# Design review of a minibinder against UPF0250 protein E2O49_01845

Target, UPF0250 protein E2O49_01845: MSDESLLEFPCEFPIKIMGRETPEFHALARALVEEHAGPLADSAIQSSLSRNGRFVSITATINAQSQQQLDDIYHALTAHEDVLMAL

Starting binder: QSVLDRATAVHMAFLDKMSDKDDKEFLALKRKNAGNLDALLRAVADLMAKVKGAKELATQLIAIIDLKDPKDRKRVEEELGRMSRYSQ

Modelled complex:
Amino acid sequence: MSDESLLEFPCEFPIKIMGRETPEFHALARALVEEHAGPLADSAIQSSLSRNGRFVSITATINAQSQQQLDDIYHALTAHEDVLMAL
Amino acid sequence: QSVLDRATAVHMAFLDKMSDKDDKEFLALKRKNAGNLDALLRAVADLMAKVKGAKELATQLIAIIDLKDPKDRKRVEEELGRMSRYSQ
Repeated sequence: MSDESLLEFPCEFPIKIMGRETPEFHALARALVEEHAGPLADSAIQSSLSRNGRFVSITATINAQSQQQLDDIYHALTAHEDVLMAL
Repeated sequence: QSVLDRATAVHMAFLDKMSDKDDKEFLALKRKNAGNLDALLRAVADLMAKVKGAKELATQLIAIIDLKDPKDRKRVEEELGRMSRYSQ
């Protein structure tokens, strides 16, 4: 694929971050996104539990500034053991 | 986004079906495919196909992966009976 992004920046971009439902994971997911996106308002972060309640999907909606910013965030998320999936 | 929400729901349902032993295999797939989301999703779909009761979830995930490929996005837009194309 060439150097072209289909996204027009800046744009609102929802990031789904999945892991085990613990307070530590909520803090981790926020920290990994904020490392590259800056402080997020509480309203930018929503969560939803799996049916069994063992897992959580955290949605962090950022105002994405560039493809490089998104790549950096996804690299950080996918590199961390406690992040089971990032979409 | 409807596609993103569907993918998330499929993964959450799969995670509920995994045993703790499956976590090791899942984490290994994450390391092997770090930085390549499409490859990770395909590897996870293969894992899902091996887990009892997750075969239908794997099929759903593969369909969602195909939507992220630009070629498959265009195909799905045509299948919906609408060329949602901004040609300019």

All structures and outcomes here are computed predictions, and none has been tested by experiment.

1. K30V with V44F was predicted to make the binder less potent than its parent, the starting design. K30, on helix 2, had hydrogen-bonded to the backbone of target H80 and V83 and rested against target L84, while V44, on helix 3, only grazed target M85. The variant could not be placed reliably on the target. Valine cannot make lysine's side-chain hydrogen bonds, and phenylalanine may have crowded position 44, so either mutation could have been responsible. Neither was kept.

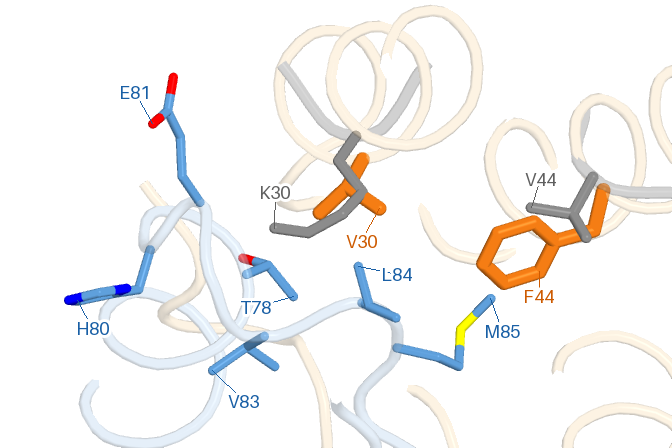
K30V and V44F laid onto the parent's pose near target H80, V83, L84 and M85, with old side chains gray, new ones orange and target residues blue. These views use one predicted model apiece and draw its polar contacts as dashes; the description keeps to bonds found in a majority of the models.

2. With D5S and M12W, binding was expected to be poorer, and the parent stayed. On helix 1, D5 had formed a salt bridge with target K16, and M12 had nestled among target M18, S50, F55, V56 and S57. No dependable model of the new complex emerged. Serine removed the charge, and a rigid indole may not have fitted where flexible methionine did.

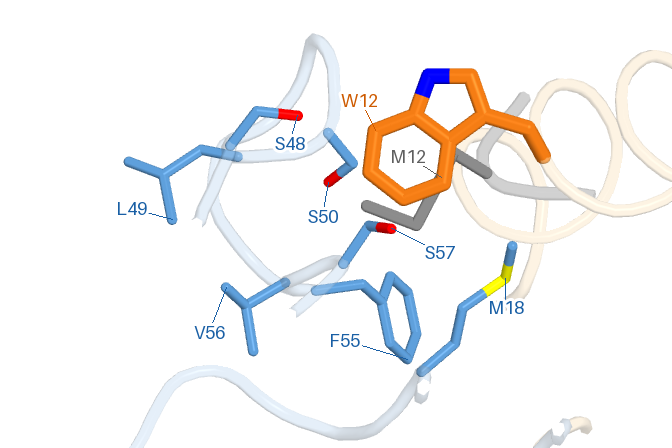
M12W beside target M18, S50, F55, V56 and S57.

3. For D5V and M12Y, the predicted outcome was a large loss of affinity, and both were dropped. The binder's position was again uncertain. As in design 2, the acidic partner of target K16 was removed while an aromatic ring replaced M12, so the cost of lost charge could not be separated from that of added bulk.

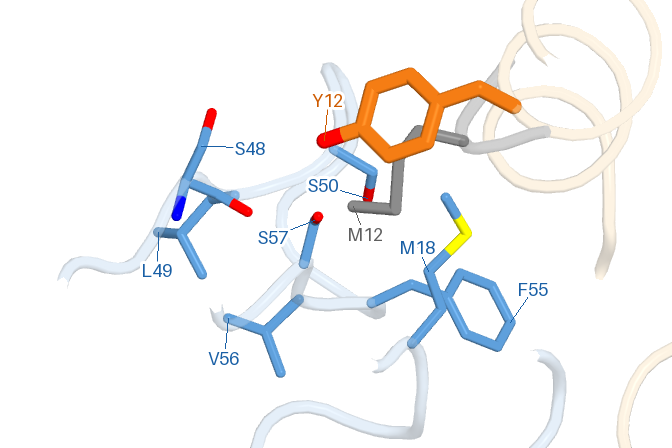
M12Y with target M18, S50 and F55 through S57.

4. The computed effect of A7R and K30M on binding was negative, so the parent was retained. A7, on helix 1, had only brushed target L87, and the variant gave no trustworthy contacts. Methionine keeps much of lysine's length but lacks the amino group that bonded to the backbone of target H80 and V83. Together with design 1, this suggested a need for a hydrogen-bond donor at position 30, although the bulky R7 may also have interfered.

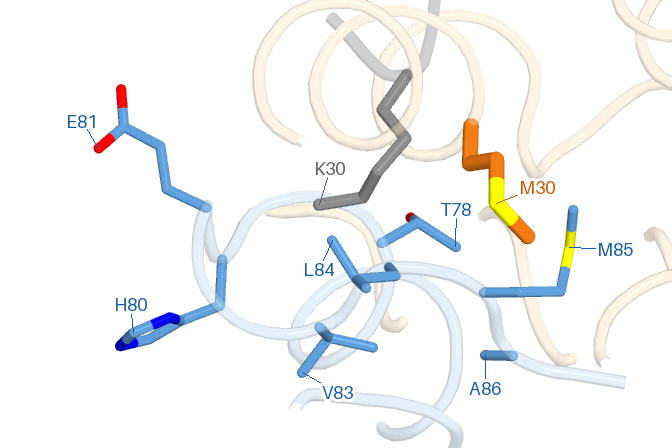
K30M laid onto the parent's pose, near target H80, V83 and L84.

5. With D5Q and F26K, predicted binding went down sharply, and neither mutation was carried forward. F26, on helix 2, had lain against target L84 and M85, a nonpolar surface that probably suited a charged lysine poorly. Glutamine also gave up the charge that paired D5 with target K16. The new binding mode was unresolved, and either change could have contributed.

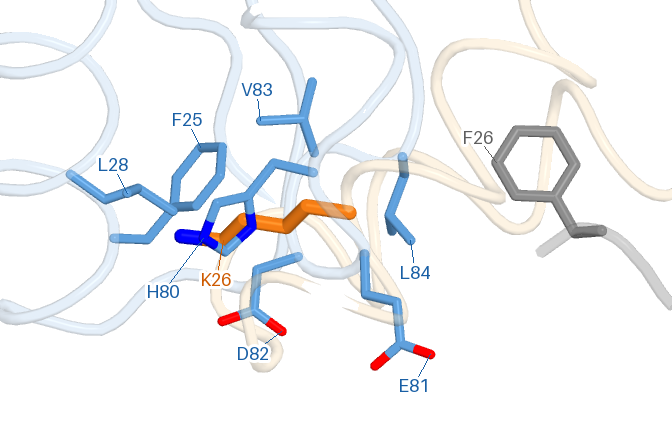
F26K laid onto the parent's pose, near target H80 through L84.

6. L15F with L27K rendered the binder far more potent in the prediction, and this design became the parent. L15, on helix 1, had touched target F55 and L84, and F15 kept both while also reaching target M18. Position 27, on helix 2, stayed at the fringe of target E81 and L84. Elsewhere, binder D16 gained a hydrogen bond to target N52, binder L37 met target L87 and binder Y86 met target Y74, while K30 lost its bond to target H80. A larger ring filling the hydrophobic patch was a plausible explanation, but L15F was not tested alone.

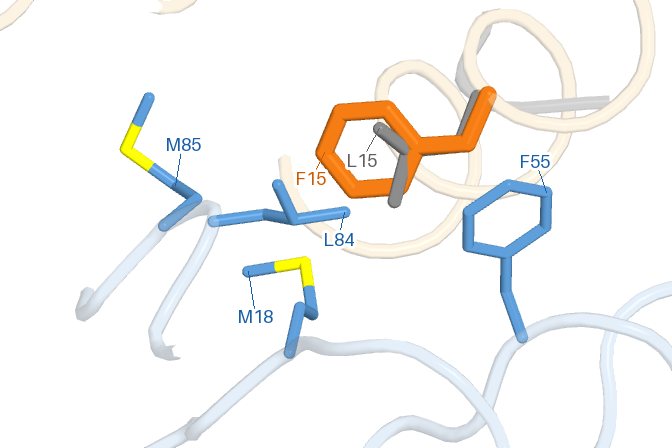
L15F among target M18, F55, L84 and M85.

7. With D23Y and S87D, binding was expected to be comparable to that of the new parent, which was kept. On helix 2, D23's salt bridge with target R20 gave way to a tyrosine that hydrogen-bonded to that arginine and leaned on both it and target L84. In the binder's tail, position 87 lost a marginal contact with target H75. Added packing, including that of binder M18 on target F55, may have offset the lost charge pair.

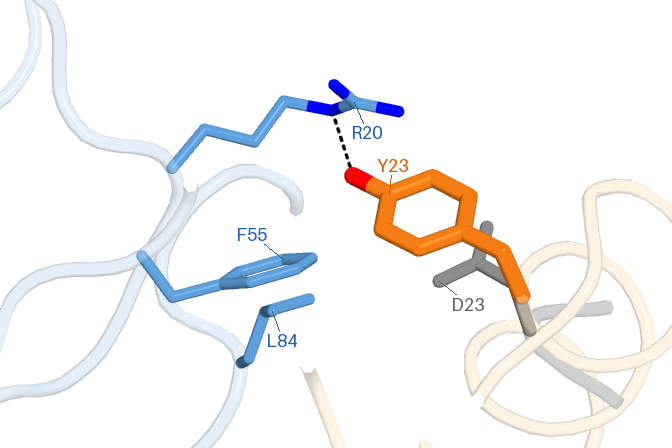
D23Y next to target R20, F55 and L84.

8. For M12W and L37I, the prediction was a large loss of affinity, and the pair was discarded. L37, on helix 3, had contacted target L87, and M12 had occupied its site beside target F55 through S57. The variant had no convincing bound arrangement. D5 was intact this time, which strengthened the suspicion that large rings did not fit at position 12, though isoleucine's different branching may have added to the loss.

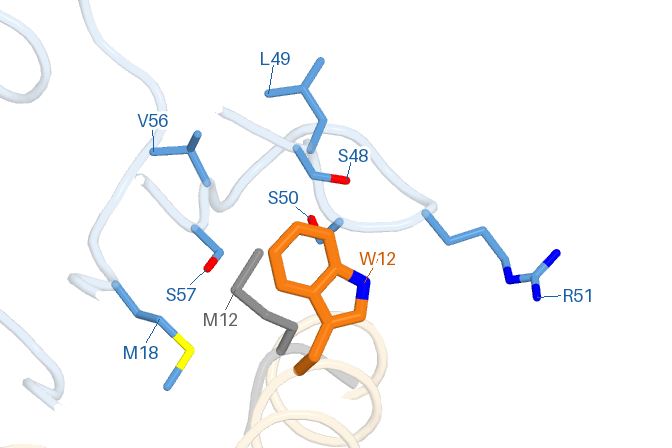
M12W near target M18, S50, R51, V56 and S57.

9. The modelled effect of F26Y and K27T on binding was neutral, and the parent stood. Y26 stayed against target L84 and hydrogen-bonded to its backbone, but no longer contacted target M85. T27 made no persistent contact where lysine had made only faint ones. Position 26 therefore seemed to accept a hydroxyl on its ring, and K27 appeared dispensable, which pointed to F15 as the likelier source of the gain in design 6.

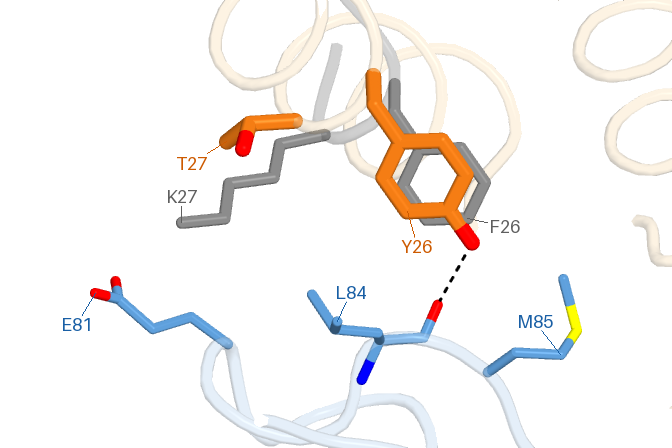
F26Y and K27T with target E81, L84 and M85.

10. With M12L and Y86F, predicted binding stayed put, and neither was adopted. L12 reproduced methionine's contacts with target M18, S50, F55, V56 and S57, consistent with a site that preferred a medium-sized aliphatic chain to a ring. In the tail, F86 kept tyrosine's contact with target Y74 but lost the one with target T78, at no evident net cost.

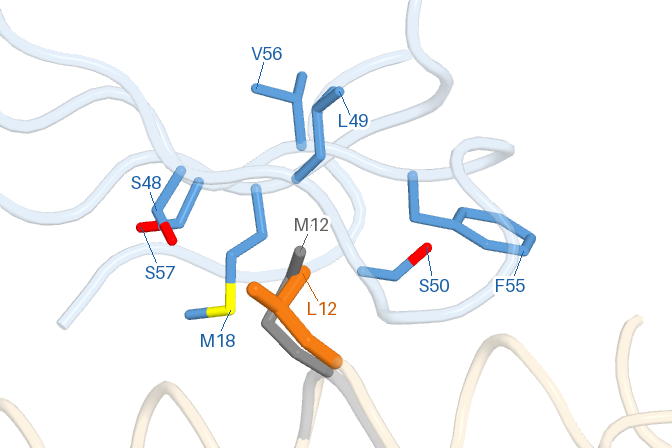
M12L among target M18, S50, F55, V56 and S57.

11. L4V with L67P was predicted to make the binder more potent, and both mutations passed into the new parent. On helix 1, the smaller V4 retained contacts with target K16 and L87 and gave up target P14. Position 67, in a loop, had no lasting target contact before or after. Elsewhere, binder K27 formed a salt bridge with target E81, K30 regained its bond to the backbone of target H80, and binder R82 met target L7. The contacts at the mutated sites did not explain the gain, which may have come from a small shift in how the binder sat.

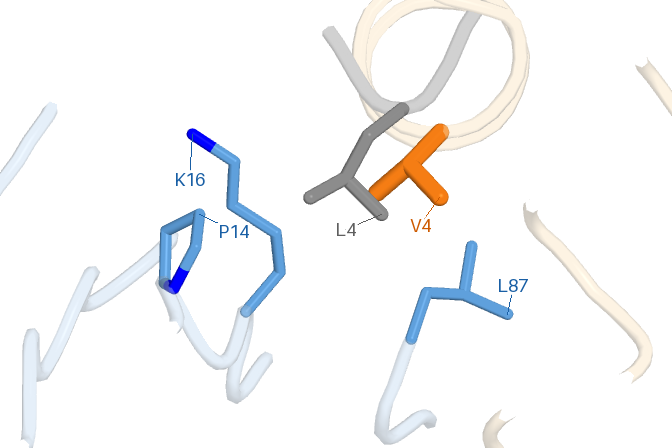
L4V beside target P14, K16 and L87.

12. With F26Y and R85A, binding was expected to be similar, leaving the parent in place. Y26 again added a hydrogen bond to the backbone of target L84 while resting on that residue. In the tail, A85 settled against target D71, which arginine had scarcely reached. As in design 9, the extra bond came with no net benefit, perhaps because it only replaced bonds to water.

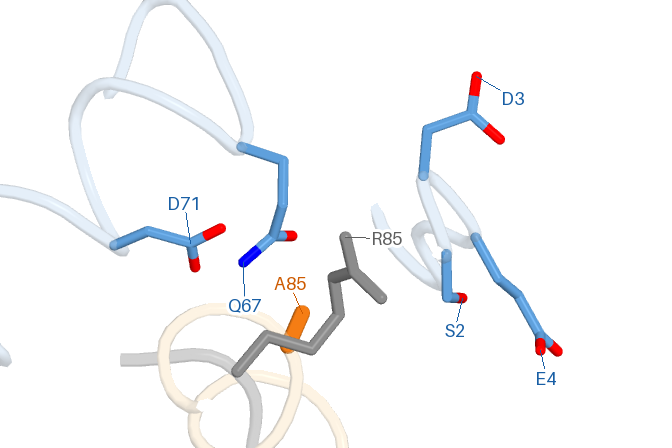
R85A near target Q67 and D71.

13. For M83S and Y86I, the predicted outcome was essentially no change in affinity, and the parent was kept. M83, on helix 5, had lain against target Y74 and L87, whereas serine made no stable contact. Y86 had touched target Y74 and T78 and hydrogen-bonded through its backbone to target H75, whereas isoleucine merely skimmed target D71. Binder R82 also lost its hold on target L7 and Q67. Tolerance of these losses suggested that this end of the binder contributed little.

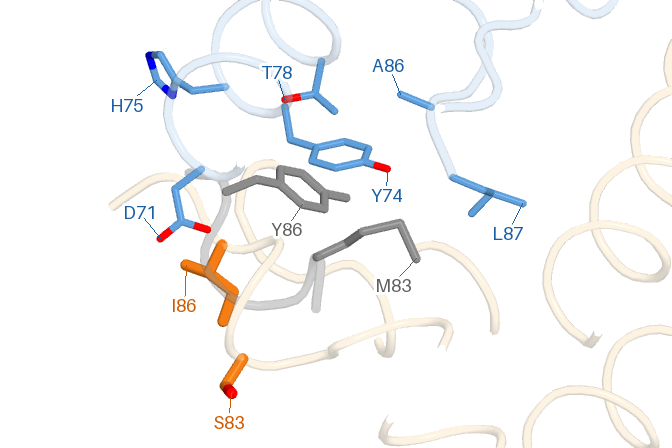
Y86I and M83S with target D71, Y74, H75, T78 and L87.

14. The computed effect of K30R and Y86R on binding was neutral, and neither was carried forward. R30 preserved the bonds to the backbone of target H80 and V83 and added others to that of target T78 and L84. R86 lay against target Q67 and Y74 but lost the bonds to target H75, and binder V4 drew away from target K16. Unlike valine and methionine, arginine can donate side-chain hydrogen bonds to backbone carbonyls, which probably explained why it was tolerated at position 30.

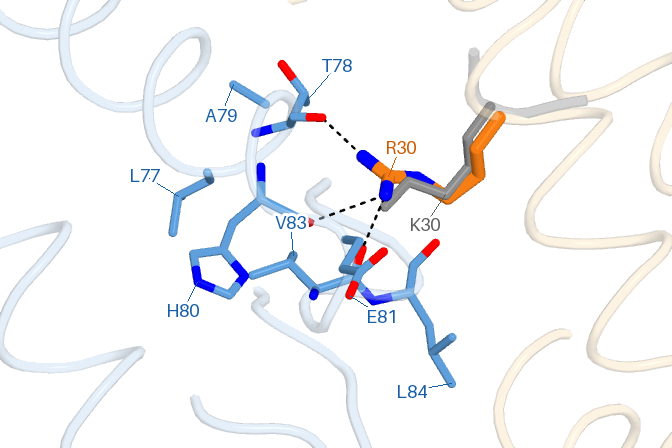
K30R beside target T78, H80, V83 and L84.

15. With F26M and M83V, modelled binding held level, and the parent remained. M26 had only slight contact with target L84, and the neighbouring binder K27 lost its salt bridge with target E81. V83 kept the contacts with target Y74 and L87 and added target F13. Unless the two mutations offset each other, position 26 seemed not to require a ring, provided it stayed uncharged and largely hydrophobic.

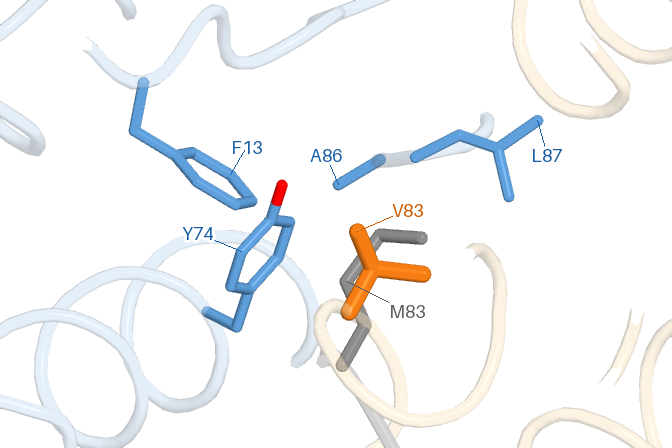
M83V among target F13, Y74, A86 and L87.

16. M83A with R85K left the binder neither more nor less potent in the prediction, so the parent was unchanged. A83 touched target F13 and made a backbone hydrogen bond to target Q67, while binder R82 lost its own bond to that residue. Position 85, previously at the edge of target D71, now lay against target F13, Y74 and L87. The tail appeared to have rearranged, with lysine's aliphatic stem covering the surface that M83 had left.

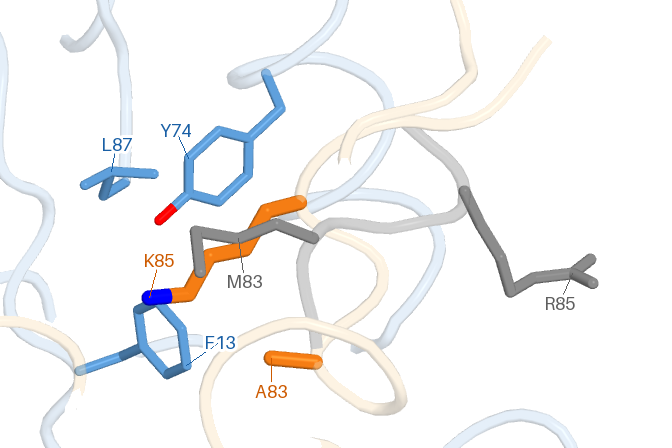
R85K and M83A near target F13, Y74 and L87, with the parent laid onto the new pose.

17. With R82P and M83A, binding was expected to be comparable, and neither was kept. On helix 5, P82 retained arginine's contact with target F13 but lost those with target L7 and Q67. A83 still reached target Y74 and L87, and binder R85 gained a salt bridge with target D71. This region again seemed able to trade contacts without much consequence.

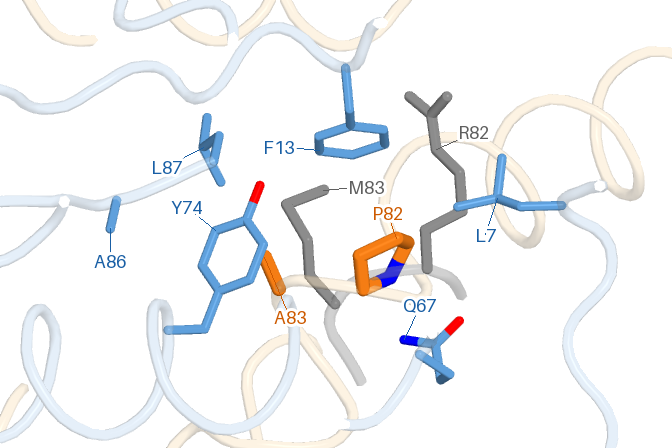
R82P and M83A near target L7, F13, Q67, Y74 and L87.

The best design overall was design 11, which carried L4V, L15F, L27K and L67P. Its interface was modelled with confidence, and it was predicted to bind far better than the starting design.

Final binder: QSVVDRATAVHMAFFDKMSDKDDKEFKALKRKNAGNLDALLRAVADLMAKVKGAKELATQLIAIIDPKDPKDRKRVEEELGRMSRYSQ

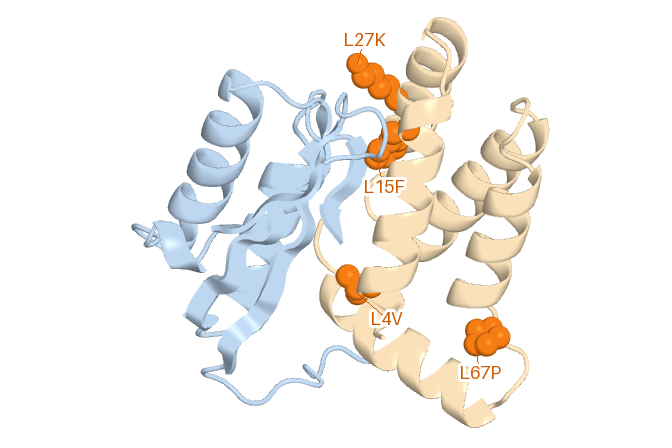
The whole final complex, with the target pale blue, the binder pale orange and the side chains of L4V, L15F, L27K and L67P as orange spheres.

The predictions favored a hydrophobic face on helices 1 and 2 covering target M18, F55 and L84, though every mutation came in a pair and single-site preferences remain inferences. On the binder, that meant phenylalanine at 15, methionine or leucine at 12, and phenylalanine, tyrosine or methionine at 26. At the edge, they favored lysine or arginine at 30 to bond with the backbone of target H80 and V83, and valine at 4 in combination with proline in the loop at 67. The best design also paired binder D5 with target K16, binder D23 with target R20 (where tyrosine was tolerated), and binder D16 with the target loop from S50 to N52, although D16 was never varied. Binder positions 82, 83 and 85 to 87 accepted varied side chains with little predicted effect. The changes to avoid were those found in the designs predicted to bind more weakly, chiefly large aromatic rings at 12, lysine at 26, side chains unable to donate a hydrogen bond at 30 and, less certainly, loss of the acid at 5.